# Nanobody substitutions at an interface with protein-L-isoaspartate O-methyltransferase

Target, a bacterial protein-L-isoaspartate O-methyltransferase: MVEKQLIPRGISNPRVLRAMGKKKVLEIGTGSGYQTAVLAELAGEVVTMEIHQSLAEKAAETLKEMGYENIRFVVGDGSLGYPSAAPYDGIIVTAGAPHLPQALTEQLAENGRLVIPVGARGYQMLTLIKKINGRLISSDLFLCSFVPLTGKDGWQAKSHA

Starting nanobody (both chains are numbered sequentially): QVQLQESGGGLVQPGGSLRLSCAASGDTFNIKMMGWYRQAPGHQRELVAVKATTDSTLYTESVKGRFTISRDNARKMVYLQMNSLKPEDTAVYYCNAIRFRLTGNTLPTYEYWGQGTQVTVSS

In silico complex, binder last:
Amino acid sequence: MVEKQLIPRGISNPRVLRAMGKKKVLEIGTGSGYQTAVLAELAGEVVTMEIHQSLAEKAAETLKEMGYENIRFVVGDGSLGYPSAAPYDGIIVTAGAPHLPQALTEQLAENGRLVIPVGARGYQMLTLIKKINGRLISSDLFLCSFVPLTGKDGWQAKSHA
Amino acid sequence: QVQLQESGGGLVQPGGSLRLSCAASGDTFNIKMMGWYRQAPGHQRELVAVKATTDSTLYTESVKGRFTISRDNARKMVYLQMNSLKPEDTAVYYCNAIRFRLTGNTLPTYEYWGQGTQVTVSS
Repeated sequence: MVEKQLIPRGISNPRVLRAMGKKKVLEIGTGSGYQTAVLAELAGEVVTMEIHQSLAEKAAETLKEMGYENIRFVVGDGSLGYPSAAPYDGIIVTAGAPHLPQALTEQLAENGRLVIPVGARGYQMLTLIKKINGRLISSDLFLCSFVPLTGKDGWQAKSHA
Repeated sequence: QVQLQESGGGLVQPGGSLRLSCAASGDTFNIKMMGWYRQAPGHQRELVAVKATTDSTLYTESVKGRFTISRDNARKMVYLQMNSLKPEDTAVYYCNAIRFRLTGNTLPTYEYWGQGTQVTVSS
């Protein structure tokens, strides 16, 4: 079973981690909760989103058992972010997107940092976005290969196909 | 518009080597990543190797240590050196490129494909 490989899958790049050491952080793609735990050590509070309810529940149980109290778990379409708790000082997306979702840039605070893999389904460029005076500035970090960000403003699941 | 042209495919004996080339032409500004996919008959197209302008690379596991991707960013060329070839490497190899640039609040991306070049490793 691929999920039981138990290999940690997270972004450990120091520049990315420093960008997420902020008061309020949104994570898109909770997955196993590994990256979520890393973020909870760095940030004041973490909102984490997962489209699959069973994954979110399992991650929430695990992280509660580990004693994290600064994490809010949300099941939903991560490509739309979570406006109720916006704005966010940091946003990290752990799924590959075909473009930059508008909701995430709108929910990013002034001087905030957004880290997102952008590209094709098979591989992406991990991209750092900064919001400065309402304008976005991007930096290319490195090649990566993440599962697709499925959602209204991400990759479409095959409808009716 | 971007056009991709592969070359260097052919027939080779097991254990042999080939070097694939791909040239990008047209509107090649902001091509950020170039690479290779392959497709064998009856199989889905699979990623082989990618190299970015930031020099980071990705390889599918089955080719690590045997294949090397390299890139000439100035000439918008990508190369795949394939050593220790096996019958399992027989496929059509496709060049792939991704172009994107942040424009205002959007990051439009464009994906381009070559026509493919056949690699055959005789059994």

All structures and substitution effects come from computational prediction, not measurement.

## 1. L107Y and E111I

In CDR3, Leu107 rests against the target's Leu100 and Val118, while Glu111 grazes its Ala120. Together, the substitutions are predicted to destabilize the complex severely. Tyr107 keeps the leucine's contacts and reaches target Thr127 and Ser138, and Ile111 remains peripheral. These contacts do not explain the loss or show which substitution causes it.

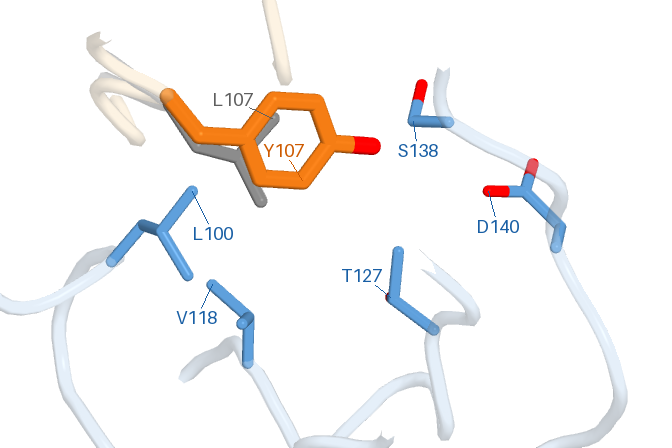
L107Y near target Leu100, Val118, Thr127 and Ser138, with the old side chain gray, the new one orange and target residues blue. These views use one predicted model apiece and draw its polar contacts as dashes; the text counts only contacts that most of the models share.

## 2. A97K

Ala97, in CDR3, has no consistent contact with the target. Lysine here is predicted to diminish binding sharply. The mutant cannot be placed reliably on the target, so its contacts are unknown. A long, charged side chain may disturb the base of the loop.

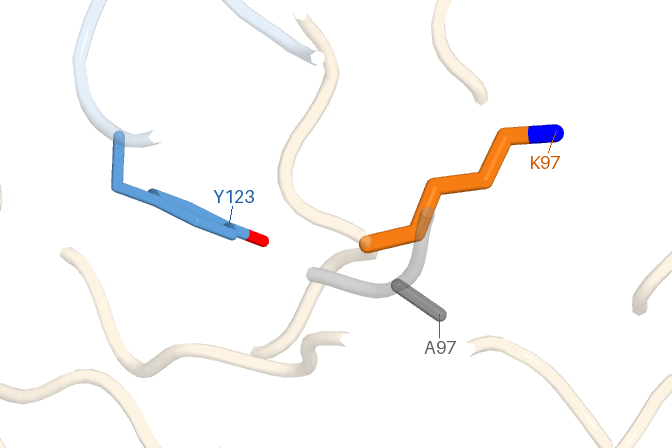
A97K near target Tyr123, with the mutant superimposed on the earlier design's pose.

## 3. T54D

Thr54 of CDR2 lies just within reach of target Met125 and Asp140. The predicted effect of aspartate is negative. Asp54 only brushes target Leu141 and Phe142, and the binder's Ser56 loses contact with Phe142. A negative charge may be unfavorable so near Asp140.

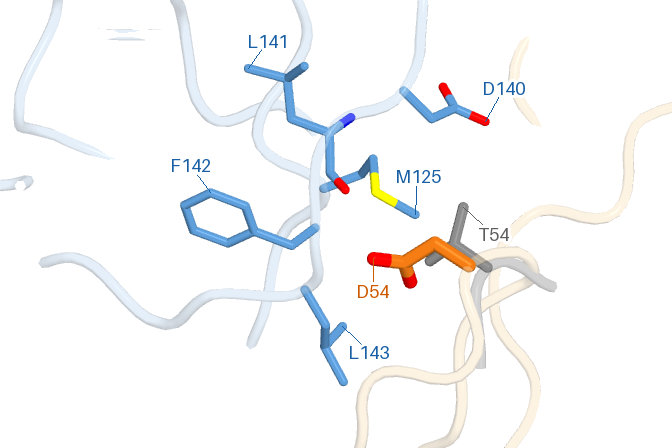
T54D near target Met125, Asp140, Leu141 and Phe142.

## 4. N105L

Asn105, in CDR3, leans on target Leu136. Leucine leaves predicted binding essentially unchanged. It retains that contact, packs against the target's Thr105 and hydrogen-bonds to it through the binder backbone, with no net benefit.

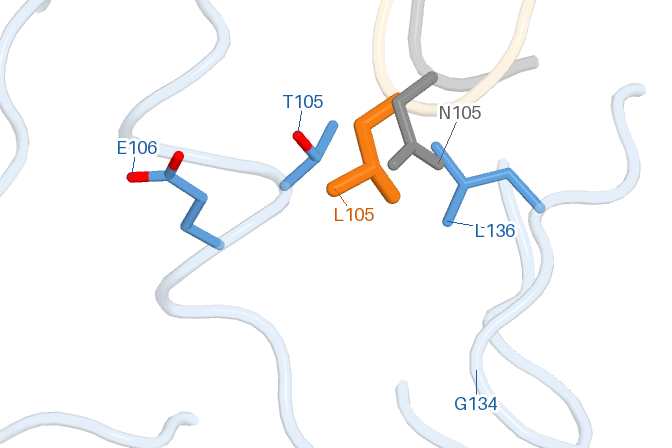
N105L beside target Thr105 and Leu136.

## 5. K32R

Lys32 of CDR1 lies against target Asp140 and forms a salt bridge with it. Arginine is predicted to stabilize the complex, and this mutant becomes the best design so far. The salt bridge persists, and the binder's Thr106 gains a backbone-to-backbone hydrogen bond with target Leu100. Arginine's broad guanidinium group may pair with the carboxylate better than lysine's amine does.

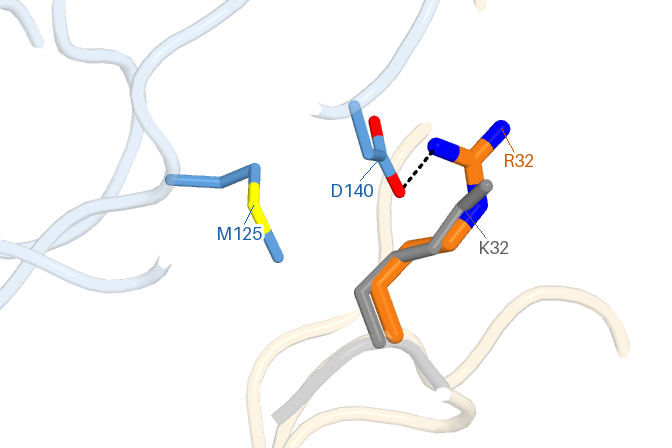
K32R beside target Asp140 and Met125.

## 6. T106L

CDR3 residue Thr106 makes that main-chain hydrogen bond with target Leu100. Leucine is predicted to diminish binding. The bond disappears, Leu106 hardly reaches Leu100, and the binder's Phe100 separates from target Val118. Because the lost bond involves only backbone atoms, threonine probably helps by shaping the loop.

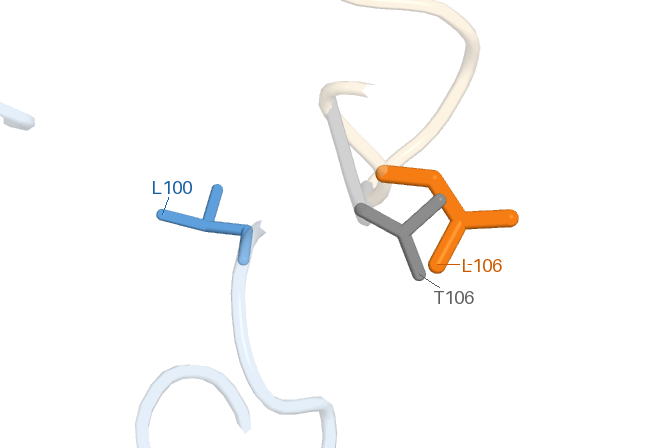
T106L beside target Leu100.

## 7. M33I and L58M

Met33 of CDR1 nestles among target Tyr123, Gln124, Met125 and Leu143, and Leu58 of CDR2 also touches Leu143. The predicted effect of the pair is strongly negative. Ile33 no longer reaches Gln124, whereas Met58 keeps Leu143 and adds target Cys144. The binder's Val50 also loses contact with Leu143. Packing in this patch may be disrupted, but this mutant alone cannot separate the substitutions.

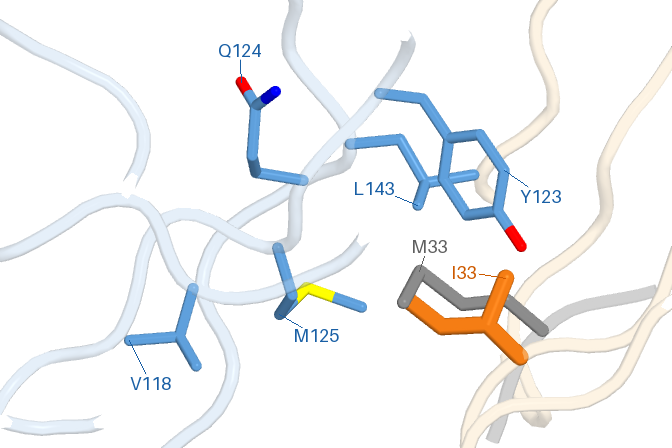
M33I among target Tyr123, Gln124, Met125 and Leu143.

## 8. R32K and F100R

This mutant restores lysine in place of Arg32, the partner of target Asp140, and replaces CDR3's Phe100, which covers target Val118 and Met125. Predicted stability stays about level, so Arg32 and Phe100 are retained. Lys32 now scarcely touches Asp140. Arg100 takes over the salt bridge, still contacts Met125, and hydrogen-bonds to target Thr127 and the Val118 backbone. One arginine may therefore compensate for the other.

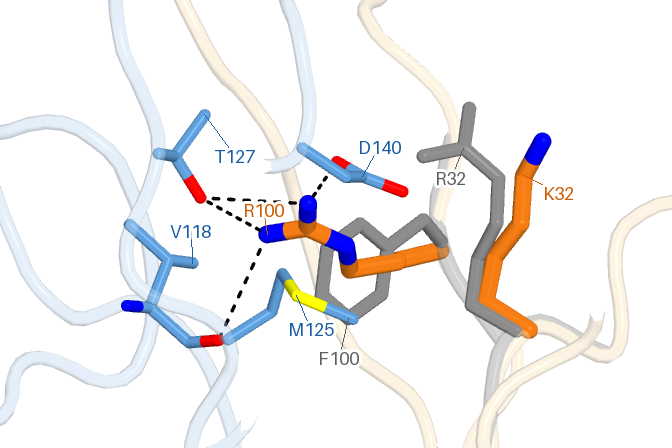
F100R and R32K near target Val118, Met125, Thr127 and Asp140.

## 9. V50T and P108Y

Val50 of CDR2 contacts target Tyr123 and Leu143, while Pro108 of CDR3 skims target Pro98 and His99. The predicted effect is neutral, and neither substitution is kept. The similarly shaped but more polar Thr50 holds Tyr123 and lets go of Leu143, and Tyr108 stays marginal, near His99. Both may be tolerated, or their effects may cancel.

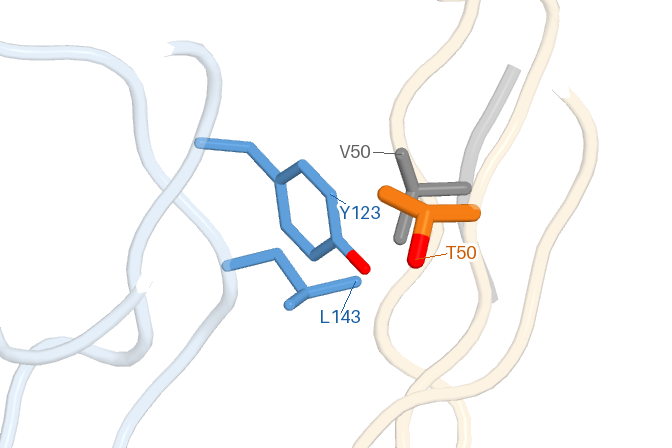
V50T beside target Tyr123 and Leu143.

## 10. N105Y

Asn105, which rests on target Leu136, is replaced by an aromatic residue. The complex is predicted to be destabilized. Tyr105 keeps Leu136 and hydrogen-bonds to target Thr105 and the Gly134 backbone, but the binder's Thr106 loses its bond to target Leu100. In this sequence context, accommodating the ring may strain the loop.

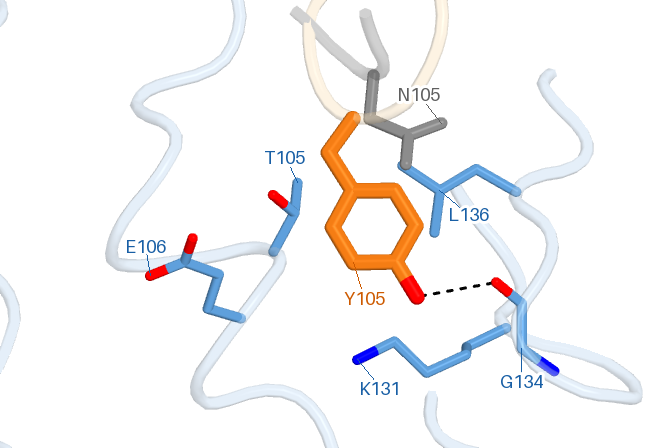
N105Y near target Thr105, Gly134 and Leu136.

## 11. M33I

Here only Met33 changes, at its site among target Tyr123, Gln124, Met125 and Leu143. Isoleucine is predicted to diminish binding greatly. It misses Gln124 and Met125, and the binder's Val50 and Leu58 both lose contact with Leu143. A shorter, branched side chain probably cannot fill the space that flexible methionine occupies. This substitution is sufficient to account for the loss in mutant 7.

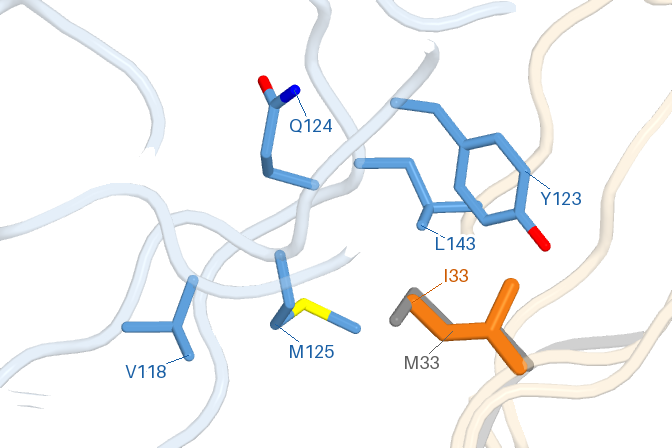
M33I with target Tyr123, Gln124, Met125 and Leu143.

## 12. I98P

Ile98 of CDR3 lies across target Gly119, Ala120 and Tyr123. For proline, the predicted effect is negative. Contact with Gly119 is lost, and farther along the loop the binder's Thr106 and Leu107 give up interactions with target Leu100. Proline's constrained backbone may redirect CDR3.

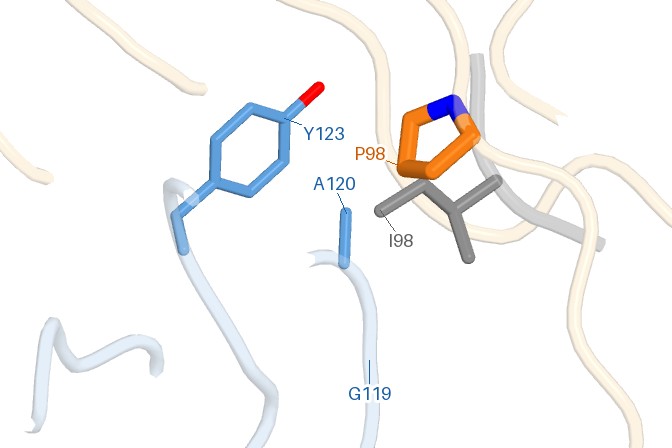
I98P against target Gly119, Ala120 and Tyr123.

## 13. L58K and N105F

Leu58 in CDR2 contacts target Leu143, and Asn105 in CDR3 contacts target Leu136. This combination is predicted to destabilize the complex markedly. Lys58 makes only glancing contacts around Leu143, and Phe105 leaves Leu136 while its backbone bonds to target Thr105. A charge beside the hydrophobic patch is a plausible cause, although the phenylalanine may also contribute.

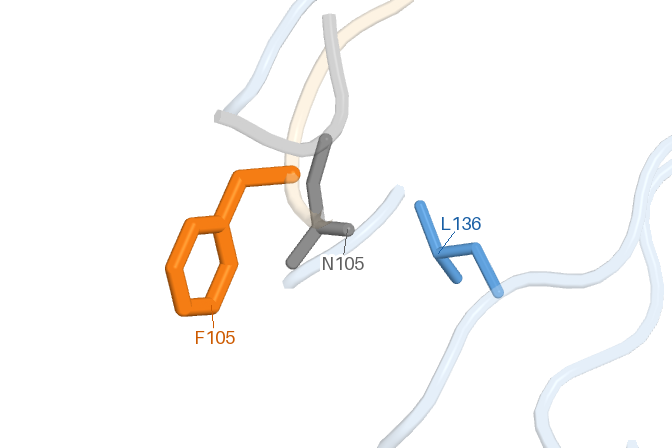
N105F near target Leu136.

## 14. N105Y and P108K

Both substitutions fall in CDR3, where Asn105 touches target Leu136 and Pro108 lightly brushes target Pro98 and His99. The pair is predicted to boost binding, and both join Arg32 in the best design so far.

Tyr105 now lies against target Gln102, with its backbone bonded to target Thr105. The binder's Leu102 packs against target Leu136 and Ile137, while Lys108 only grazes His99. Since N105Y alone is unfavorable, P108K makes the difference in this context, perhaps by freeing the loop to seat the tyrosine differently. P108K is not tested by itself.

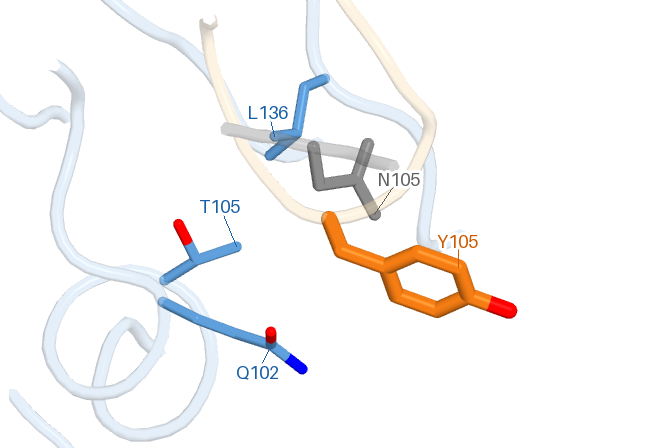
N105Y near target Gln102, Thr105 and Leu136.

## 15. L58F

Leu58 of CDR2 now contacts both Leu143 and Cys144 of the target. Phenylalanine is predicted to make little difference and is not adopted. Its ring only skims target Lys4 and Leu143, suggesting that this position can tolerate a larger hydrophobic residue even without close packing.

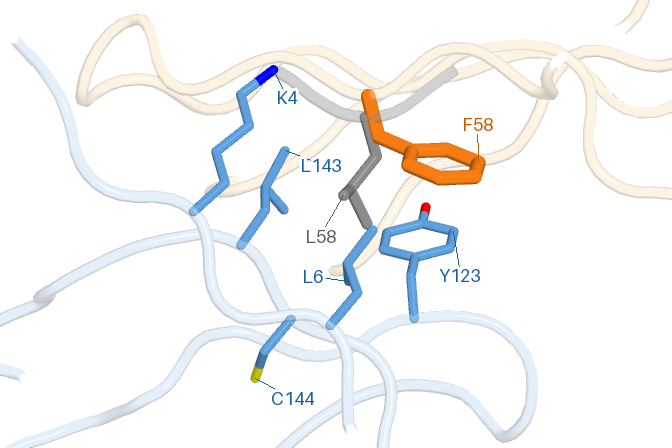
L58F near target Lys4, Leu143 and Cys144.

## 16. N96G and F100Y

Within CDR3, Asn96 hydrogen-bonds to target Tyr123, and Phe100 sits on target Val118 and Met125. Changing both is predicted to diminish binding. Gly96 has no lasting contact, and Tyr100 trades its hydrophobic packing for a hydrogen bond to the Val118 backbone. Either loss could be responsible.

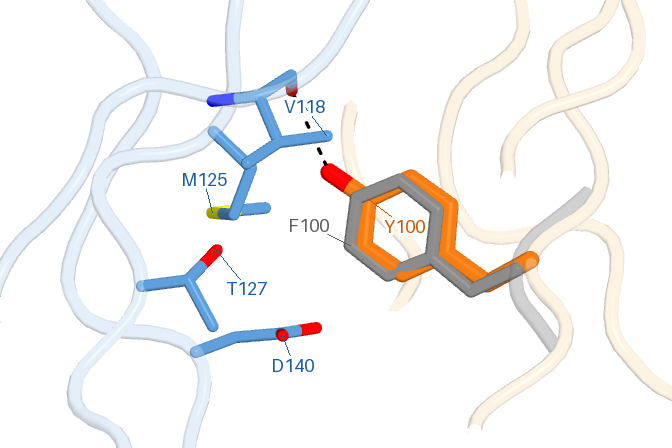
F100Y near target Val118, Met125, Thr127 and Asp140.

## 17. T109Y

Thr109 of CDR3 hydrogen-bonds to the backbone of target Pro98. Tyrosine is predicted to destabilize the complex substantially. The bond is lost, and the ring settles against target Pro98, Gly119 and Ala120, while the binder's Ile98 loses contact with the latter two. The bulky side chain appears to crowd out an existing interaction.

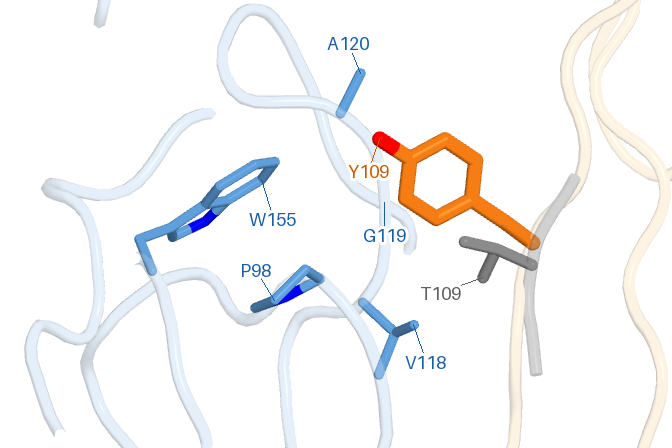
T109Y against target Pro98, Gly119 and Ala120.

## Final design and target preferences

The best design overall is mutant 14, which carries K32R, N105Y and P108K and is predicted to bind far better than the starting nanobody, with a confidently modelled interface.

Final sequence: QVQLQESGGGLVQPGGSLRLSCAASGDTFNIRMMGWYRQAPGHQRELVAVKATTDSTLYTESVKGRFTISRDNARKMVYLQMNSLKPEDTAVYYCNAIRFRLTGYTLKTYEYWGQGTQVTVSS

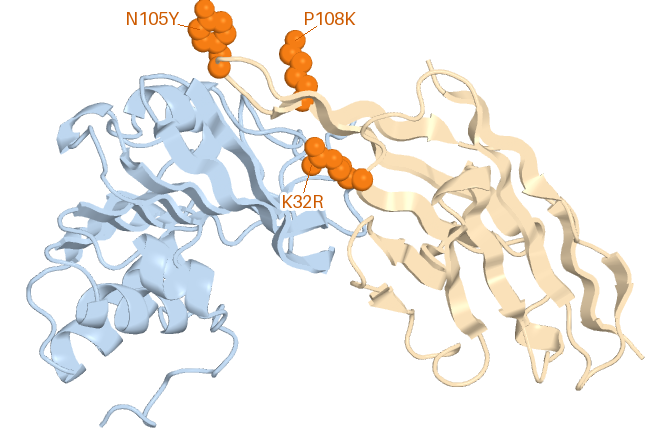
The final complex, with the target pale blue, the binder pale orange and side chains that differ from the start shown as orange spheres.

The predictions favor close hydrophobic packing around target Tyr123, Met125 and Leu143. The binder's Met33 is central to this patch, where its long, unbranched side chain is strongly preferred to isoleucine. Framework residues Tyr37 and Leu47 and CDR2 residues Val50, Ala52, Ser56 and Leu58 surround the patch, although several are untested. Position 58 accepts leucine or phenylalanine. Target Asp140 favors a positive partner, with arginine preferred to lysine at binder position 32 and arginine at 100 a possible alternative.

In CDR3, the predictions favor keeping Ile98 over target Gly119 and Ala120, and small, polar threonines at 106 and 109, which bond to the target backbone at Leu100 and Pro98. The binder's Phe100, Leu102 and Leu107 supply further hydrophobic contact, and Tyr105 helps only when accompanied by Lys108 among the combinations tried.

Substitutions to avoid in the binder are isoleucine at 33, aspartate at 54, lysine at 97, proline at 98, leucine at 106 and tyrosine at 109. Additional contacts are not enough by themselves: several mutants gain them with no improvement in predicted binding.